# Antibody recognition of a Marinobacterium DUF4426 protein

The antibody Fv studied here covers a surface made mostly of loops on a DUF4426 domain-containing protein from an unclassified Marinobacterium.

Target sequence: MKKQVTASLFAGSLALVSIGVWAEDCKVKTYVSASEELSEHVADLYGFERKPSLGYLTITCVDPVTFGSYQFEDPKVRVSGSTGDVVLEMREFYEGMRIMYTANFPFTHGEVTRFSVVTDLKETDAQLNHQFEQRLFNR

Starting antibody: VH: EVQLVESGGNLVQPGGSLRLSCEVSGFTVSDYYMSWVRQAPGQGLEWLSIIMKSGVIQYAESVKDRFTISRPDSKNTLYLQMNSLRAEDTGTYFCARDFKRTAGLMDVWGQGTTVTVSS VL: DIQMTQSPSSLSASVGDRVTITCQASQDIDKRLNWYQQKPGKAPKLLIYGASTLQTGVSSKFSGSGSGTHFTLTISSLQPEDIATYYCQQYYSTPLSFGGGTKVEIK

Predicted starting complex, target first:
């Protein structure tokens, strides 16, 4: 495994290659929703509440070829909005054969909510550093 | 060196019980997804069970409620407890380990242990 | 549950022939498909994973392709050491399932 990755570093004698190859070992996928957008059936199945101004966040990081899930080590997930910043308590959750990290978070109707994900990836030397944003609405 | 060695296969009567062991070397069992797969004589491969890193377990319907997979931390060994054995349980039983953190992507296999259920 | 249908169930070909084996899934499994080789009395050996990625240490005469529901394994030049039964296997969801196998022989 490592030999295949390191073999590409010798092409062309460019220092640029060393940075890009080691940045991330997996493809990040996120799902963000206002909790009221989820069906009652789905909410009951996975044991979460549907409430105004309460969001639902799911994060996975998967091998781009096999879709195998990486586990997070001490994830730091921050949510920012007009009312300030919150650091989330992420829960590890198995959905079938996938590992995902979930949490609820507060949001303000109609405003942009910003997310910052920093975590080490277990059993690797890699770190995930990912930012994204979403506008969310109450129903 | 990564190795899996199954043992415990034997001749048993219908209705009997048997415990298979899969001793591993070169890795810690709980760090991987581990599966049991069997093969009846002259037949194809049939997946039986998987234990996830979390400890979550899934079974094929054909063995659910009769077979129990386990991996006691103190022994670094995967087990398959088989109860209420039937003639159709006859076959070679393999344990297998996942690859690239991917449940069901089995790259390392043992050589198998043979179970015969004779009436 | 996802059923995997392999064809042909057996084939006989000459040394040097190009051999193609197919596998159909009963639902879309994206690229979550493996190919295994099994010789008599031996454990299965992983050849291809993720539909098309060759496992380390496996000869490049083996190749895989496909996505969704239709998949192929190709042996570019059949040799005596390739006499075996070949299985596809999905890892999209539990229960995991194998195709029925394709027994490859030399004429």
């Amino acid at each position: 495994m490592k030999k295949q990755v390191t073999a590409s570093l010798f092409a062309g004698s460019l220092a640029l290659v060393s940075i890009g190859v080691w940045a991330e070992d997996c493809k990040v996928k996120t799902y963000v929703s206002a909790s009221e957008e989820l069906s009652e059936h789905v909410a009951d199945l996975y044991g979460f509440e549907r409430k105004p101004s309460l969001g639902y966040l799911t994060i996975t990081c998967v091998d781009p070829v096999t879709f195998g899930s990486y586990q997070f080590e001490d994830p730091k997930v921050r949510v920012s909005g007009s009312t300030g910043d919150v650091v989330l308590e992420m829960r590890e959750f198995y959905e079938g054969m996938r590992i995902m990290y979930t949490a609820n978070f507060p949001f303000t109707h109609g405003e942009v909510t910003r997310f910052s994900v920093v975590t080490d990836l277990k059993e690797t030397d890699a770190q995930l550093n990912h930012q994204f944003e979403q506008r969310l609405f109450n129903r | 060196e990564v190795q899996l060695v199954e043992s415990g296969g034997n001749l048993v009567q219908p209705g009997g019980s048997l415990r298979l062991s899969c001793e591993v070397s070169g890795f810690t069992v709980s760090d991987y997804y581990m599966s049991w797969v069997r093969q009846a004589p002259g037949q194809g491969l049939e997946w039986l069970s998987i234990i996830m890193k979390s400890g979550v377990i899934q079974y094929a319907e054909s063995v659910k409620d009769r077979f129990t997979i386990s991996r006691p931390d103190s022994k670094n060994t995967l087990y398959l407890q088989m109860n209420s054995l039937r003639a159709e349980d006859t076959g070679t039983y393999f344990c297998a380990r996942d690859f690239k953190r991917t449940a069901g992507l089995m790259d390392v296999w043992g050589q198998g242990t043979t179970v015969t259920v004779s009436s | 549950d996802i059923q995997m249908t392999q064809s042909p169930s057996s084939l006989s070909a000459s040394v040097g022939d190009r051999v193609t084996i197919t596998c159909q899934a009963s639902q879309d499994i994206d690229k979550r498909l493996n190919w295994y080789q099994q010789k008599p009395g031996k454990a299965p050996k992983l050849l291809i994973y993720g539909a098309s990625t060759l496992q380390t240490g496996v000869s490049s005469k083996f190749s895989g392709s496909g996505s969704g529901t239709h998949f192929t394994l190709t042996i570019s030049s059949l040799q005596p050491e390739d006499i075996a039964t070949y299985y596809c296997q999905q890892y999209y969801s539990t229960p995991l399932s194998f195709g029925g196998g394709t027994k490859v022989e030399i004429k």

All structures and outcomes here are computed, so comparisons reflect prediction rather than measurement. Numbering is sequential along each chain. Antibody residues are labelled heavy-chain or light-chain, and unlabelled residues belong to the target.

The target loop from Val65 to Tyr70 meets CDR-H3 and the light chain. The stretch from Tyr94 to Ile99 presents Met97 to CDR-H2, CDR-H3 and CDR-L3, while Glu123 lies near CDR-H1. Each variant is compared with the parent sequence, the best design up to that point.

## The surroundings of Met97 and Thr66

Variant 1 changes heavy-chain serine 54 to tyrosine and light-chain leucine 96 to phenylalanine. Predicted binding is about the same, and the parent sequence stays. As the pose shifts, the serine's hydrogen bond and packing with Tyr94 give way to tyrosine packing against Glu123. The phenylalanine meets Met97 as the leucine does, so contacts appear to be traded without net gain.

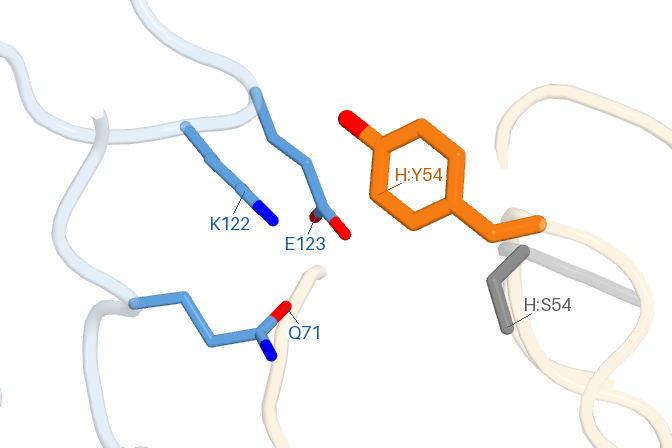
Heavy-chain serine 54 (gray) to tyrosine (orange) is shown with target Gln71, Lys122 and Glu123 (blue), the old binder overlaid on the new pose. Each close-up shows one of several predicted models, with close polar atoms joined by dashes; a bond that most other predictions lack is treated as absent in the text.

Variant 2 makes three light-chain swaps: glycine 50 to aspartate, tyrosine 91 to arginine and tyrosine 92 to leucine. It is predicted to bind far more weakly and is dropped. The original residues only graze the surface around Val65, Thr66 and Met97. New charges may be poorly accommodated on this uncharged patch, but no reliable pose emerges to show the cause.

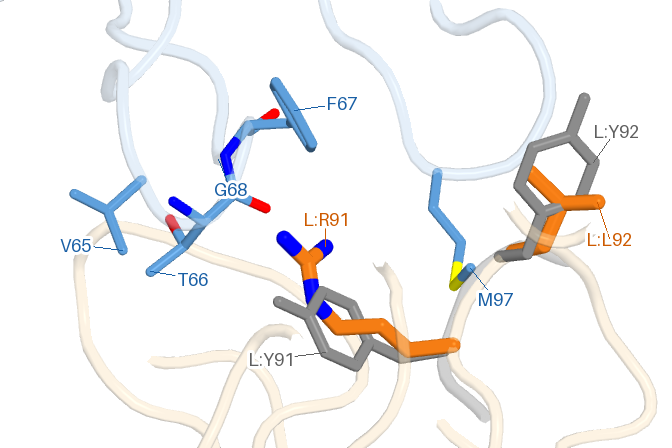
Light-chain tyrosine 91 to arginine and tyrosine 92 to leucine, overlaid on the earlier pose, with Val65 through Gly68 and Met97.

Variant 3 changes heavy-chain leucine 105 to aspartate and light-chain serine 93 to phenylalanine. Predicted binding is much weaker, and neither swap is kept. In the parent sequence, the leucine rests against Thr66 and the serine skims Met97. The new pose is uncertain, although replacing a nonpolar contact with a carboxylate, which is costly to remove from water, is a plausible liability.

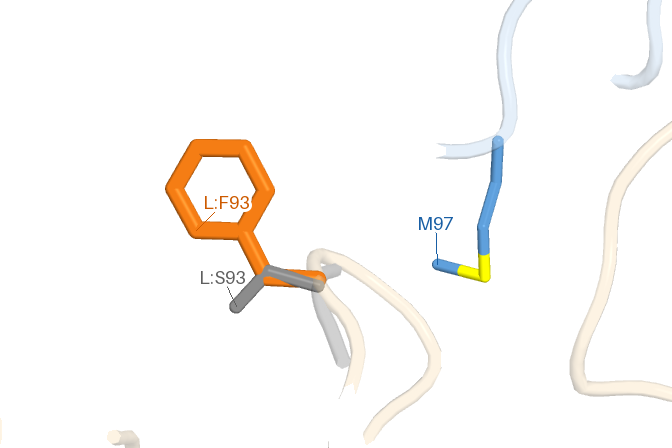
Light-chain serine 93 to phenylalanine, overlaid on the earlier pose, with Met97.

Variant 4 pairs light-chain glutamine 55 to arginine with light-chain leucine 96 to phenylalanine. Predicted binding is essentially unchanged, so the parent sequence stands. Neither glutamine nor arginine holds a steady target contact, and the phenylalanine again meets Met97 in a shifted pose. Either hydrophobic side chain seems to suit the flexible methionine.

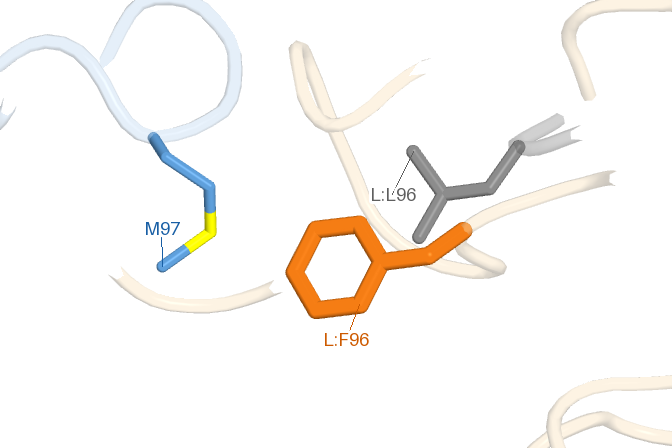
Light-chain leucine 96 to phenylalanine, with Met97.

## Glu123 and the stretch from Tyr94 to Ile99

Variant 5 changes heavy-chain aspartate 31 to serine and heavy-chain glutamine 58 to phenylalanine. It is predicted to bind more tightly and becomes the parent sequence. The aspartate holds a negative charge near Glu123, whereas the neutral serine merely brushes it. The phenylalanine lies against Gly96, where the glutamine has no lasting contact. Both relieved repulsion and a ring covering the glycine's accessible backbone may contribute.

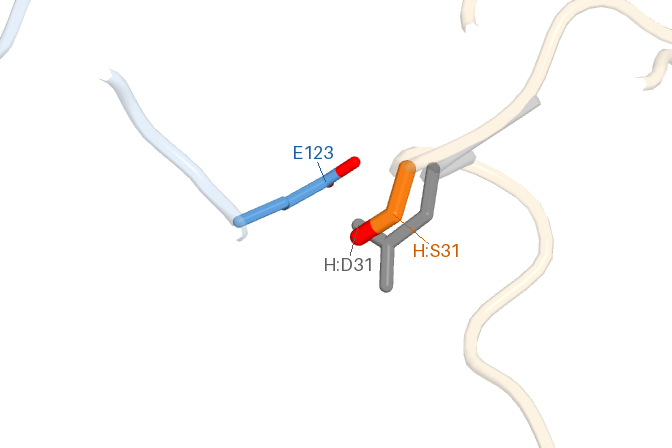
Heavy-chain aspartate 31 to serine, with Glu123.

Variant 6 changes heavy-chain methionine 52 to tryptophan and light-chain lysine 31 to glycine. Predicted binding is weaker, and the pair is set aside. The methionine contacts Met97, while the tryptophan also reaches Tyr94 and Ile99. The glycine, like the lysine, hardly meets Phe67. Hydrogen bonds form elsewhere, but some packing disappears, including that of heavy-chain Phe58 against Gly96. These mixed changes do not clearly explain the decline.

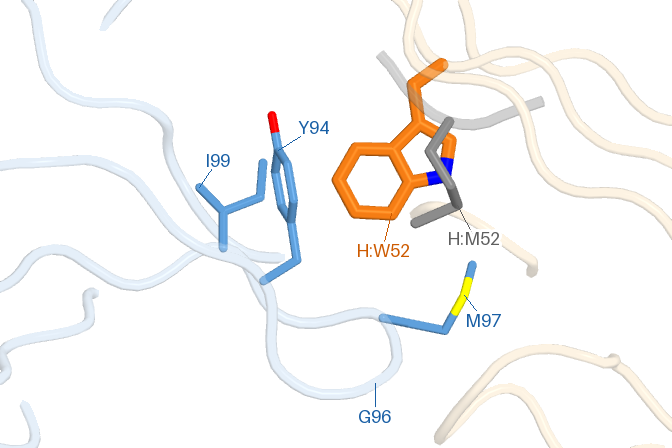
Heavy-chain methionine 52 to tryptophan, with Tyr94, Gly96, Met97 and Ile99.

Variant 7 combines heavy-chain tyrosine 33 to isoleucine, heavy-chain methionine 52 to tryptophan and light-chain arginine 32 to tyrosine. Predicted binding is stronger, and all three swaps carry forward. The broad indole now spans Tyr94, Met97, Arg98 and Ile99 and hydrogen-bonds to the Gly96 backbone. The isoleucine gives up a marginal contact with Ile99, perhaps making room for that ring. The new light-chain tyrosine preserves packing with Phe67 while removing a positive charge near Arg98. Together with variant 6, this suggests that the swaps accompanying the tryptophan matter.

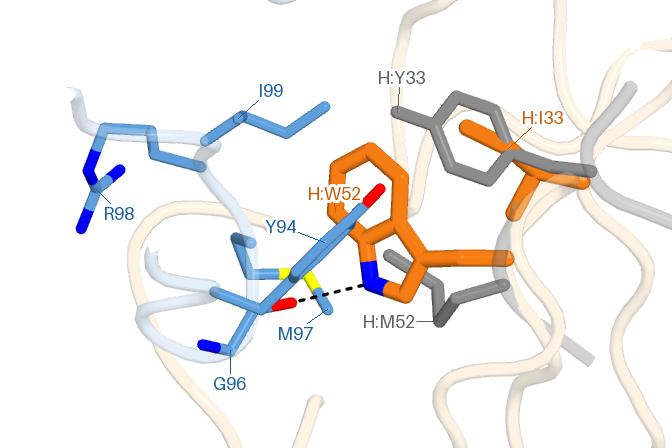
Heavy-chain methionine 52 to tryptophan and tyrosine 33 to isoleucine, with Tyr94 and Gly96 through Ile99.

## The light chain beside Val65 and Phe67

Variant 8 changes light-chain threonine 53 to tyrosine and light-chain tyrosine 91 to proline. Predicted binding stays about level, and the parent sequence is retained. The new tyrosine maintains contact with Val65. The proline forfeits packing with Phe67 and a hydrogen bond to the Thr66 backbone, a loss possibly offset by a new salt bridge between light-chain Asp30 and Lys27.

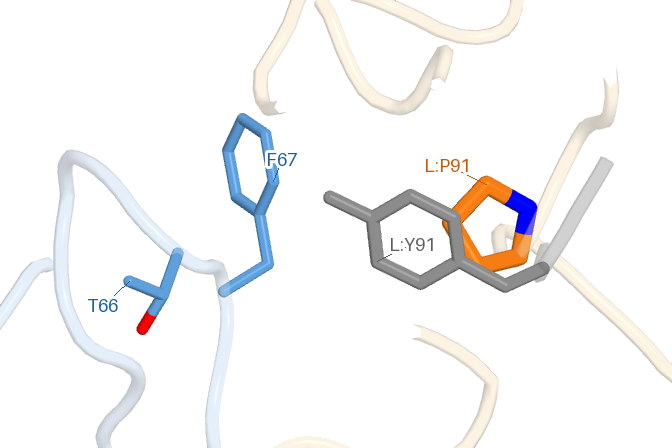
Light-chain tyrosine 91 to proline, with Thr66 and Phe67.

Variant 9 changes heavy-chain tryptophan 52 to methionine, light-chain glycine 50 to lysine and light-chain tyrosine 91 to phenylalanine. It is predicted to bind much more weakly and is discarded. No dependable pose results. The swaps remove the indole's broad contacts and the hydroxyl that bonds to Thr66, and add a charge where the glycine skirts Val65 and Phe67. Since variant 8 tolerates losing that hydroxyl, the other swaps are likelier causes.

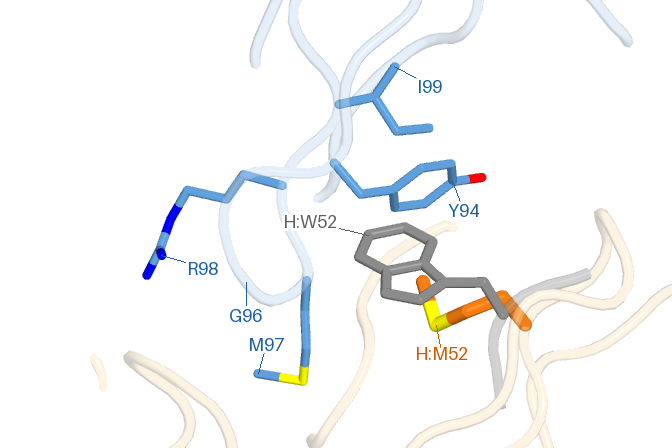
Heavy-chain tryptophan 52 to methionine, with Tyr94 and Gly96 through Ile99.

## The heavy-chain loops facing Thr66, Met97 and Glu123

Variant 10 makes two heavy-chain swaps, phenylalanine 99 to proline and glycine 104 to histidine. Predicted binding is far weaker, so neither is adopted. Beforehand, the phenylalanine leans on Thr66 and the glycine just reaches Met97. Afterward, the antibody cannot be placed with confidence. Adding proline and removing glycine both restrict the backbone, which may distort CDR-H3.

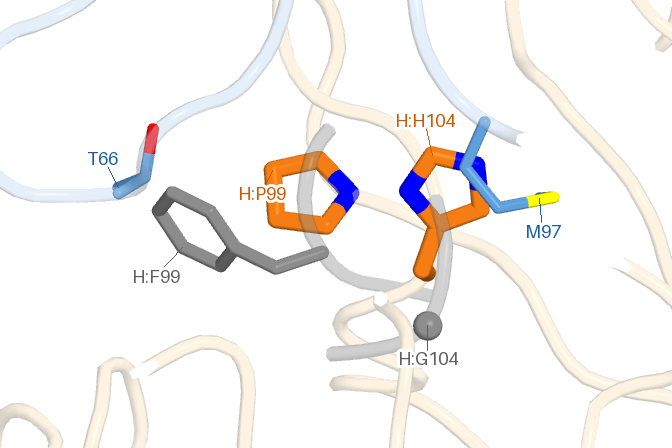
Heavy-chain glycine 104 to histidine and phenylalanine 99 to proline, with Thr66 and Met97.

Variant 11 changes heavy-chain lysine 53 to arginine and heavy-chain phenylalanine 99 to arginine. It is predicted to bind more tightly and replaces the parent sequence. Heavy-chain Arg53 keeps the lysine's salt bridge with Glu123, while heavy-chain Arg99 largely relinquishes the ring's contact with Thr66. A guanidinium group may pair better with the carboxylate, but the contacts alone leave the gain unexplained.

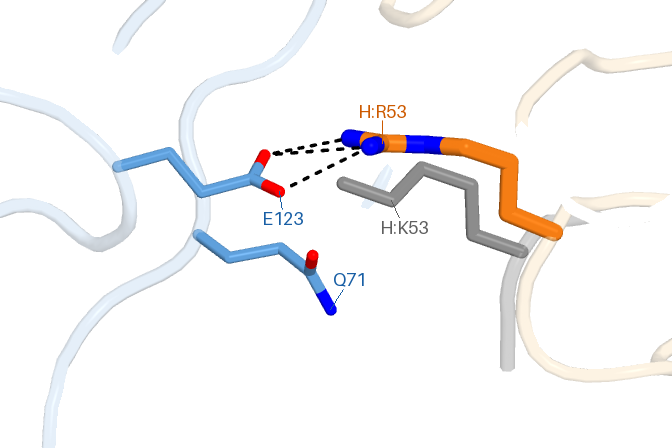
Heavy-chain lysine 53 to arginine, with Gln71 and Glu123.

Variant 12 carries three heavy-chain swaps: phenylalanine 58 to methionine, threonine 102 to glutamate and glycine 104 to asparagine. Predicted binding is much weaker, and the parent sequence stays. The glutamate loses the threonine's hydrogen bonds to Thr66 and the Gly68 backbone and approaches Asp63, probably meeting repulsion. The methionine retains contact with Tyr94 but not Gly96. Although the asparagine presses against Met97, heavy-chain Trp52 loses its hydrogen bond and heavy-chain Arg53 its salt bridge.

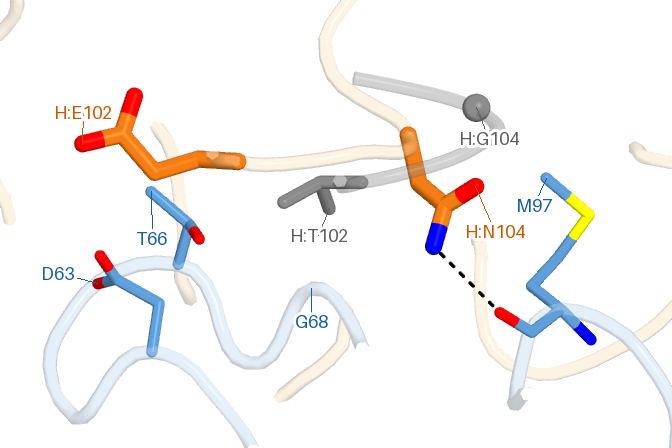
Heavy-chain threonine 102 to glutamate and glycine 104 to asparagine, with Asp63, Thr66, Gly68 and Met97, the old binder overlaid on the new pose.

Variant 13 changes heavy-chain arginine 53 to histidine and heavy-chain glycine 104 to phenylalanine. It is predicted to bind far more weakly and is not kept. The histidine exchanges the Glu123 salt bridge for a hydrogen bond to Gln71, though heavy-chain Lys100 now pairs with Glu123. The phenylalanine settles against Met97 while light-chain Thr94 loses Gly96 and Met97, suggesting that added bulk displaces existing contacts.

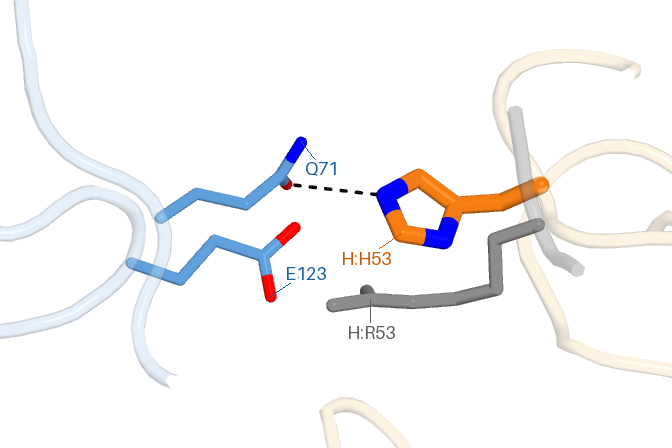
Heavy-chain arginine 53 to histidine, with Gln71 and Glu123.

Variant 14 combines heavy-chain tryptophan 52 to phenylalanine, heavy-chain threonine 102 to tyrosine and light-chain threonine 94 to tyrosine. Predicted binding is much weaker, and the swaps are dropped. The pose is too uncertain to interpret. Phenylalanine cannot supply the indole's hydrogen bond to Gly96, and tyrosines may crowd the sites where the threonines fit against Thr66, Gly68, Gly96 and Met97.

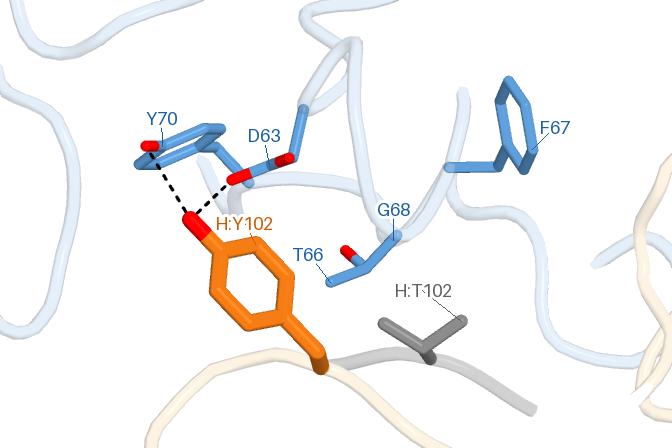
Heavy-chain threonine 102 to tyrosine, with Asp63, Thr66, Phe67, Gly68 and Tyr70.

## The whole interface

Variant 11, which includes the swaps of variants 5 and 7, is the best design overall. It is predicted to bind far more tightly than the starting antibody, through a confidently modelled interface.

Final antibody: VH: EVQLVESGGNLVQPGGSLRLSCEVSGFTVSSYIMSWVRQAPGQGLEWLSIIWRSGVIFYAESVKDRFTISRPDSKNTLYLQMNSLRAEDTGTYFCARDRKRTAGLMDVWGQGTTVTVSS VL: DIQMTQSPSSLSASVGDRVTITCQASQDIDKYLNWYQQKPGKAPKLLIYGASTLQTGVSSKFSGSGSGTHFTLTISSLQPEDIATYYCQQYYSTPLSFGGGTKVEIK

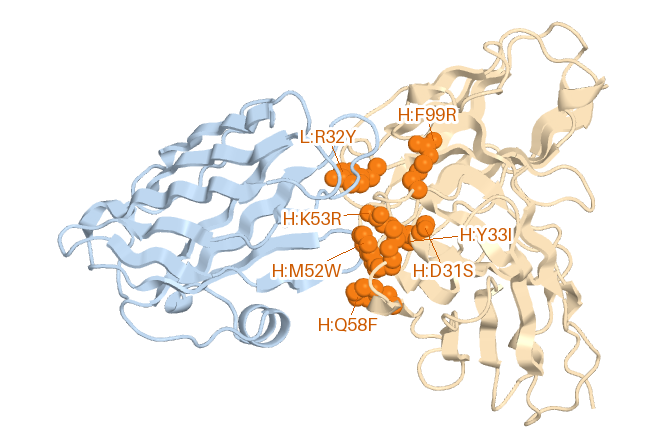
The final complex, with the target pale blue, the antibody pale orange and side chains that differ from the start as orange spheres.

From Tyr94 to Ile99, the predictions favor aromatic cover by heavy-chain Trp52 and Phe58, in the company of heavy-chain Ile33, with heavy-chain Ser54 hydrogen-bonding to Tyr94. Met97 is cradled by the small heavy-chain Ala103 and light-chain Thr94 and a hydrophobic residue at light-chain position 96.

Along the loop from Val65 to Tyr70, they favor the compact, hydrogen-bonding heavy-chain Thr102, the nonpolar heavy-chain Leu105 and backbone pairing between heavy-chain Arg101 and Ser69. Light-chain Tyr32 and Tyr91 offer rings to Phe67, although the latter appears replaceable. Near Glu123, the preference is for a neutral residue at heavy-chain position 31 and arginine at heavy-chain position 53.

The predictions disfavor designs with larger residues in place of heavy-chain Gly104, a charge at light-chain position 50, an acid at heavy-chain position 105, or an acid or bulky ring at heavy-chain position 102. Because every variant combines swaps, these individual preferences remain inferences.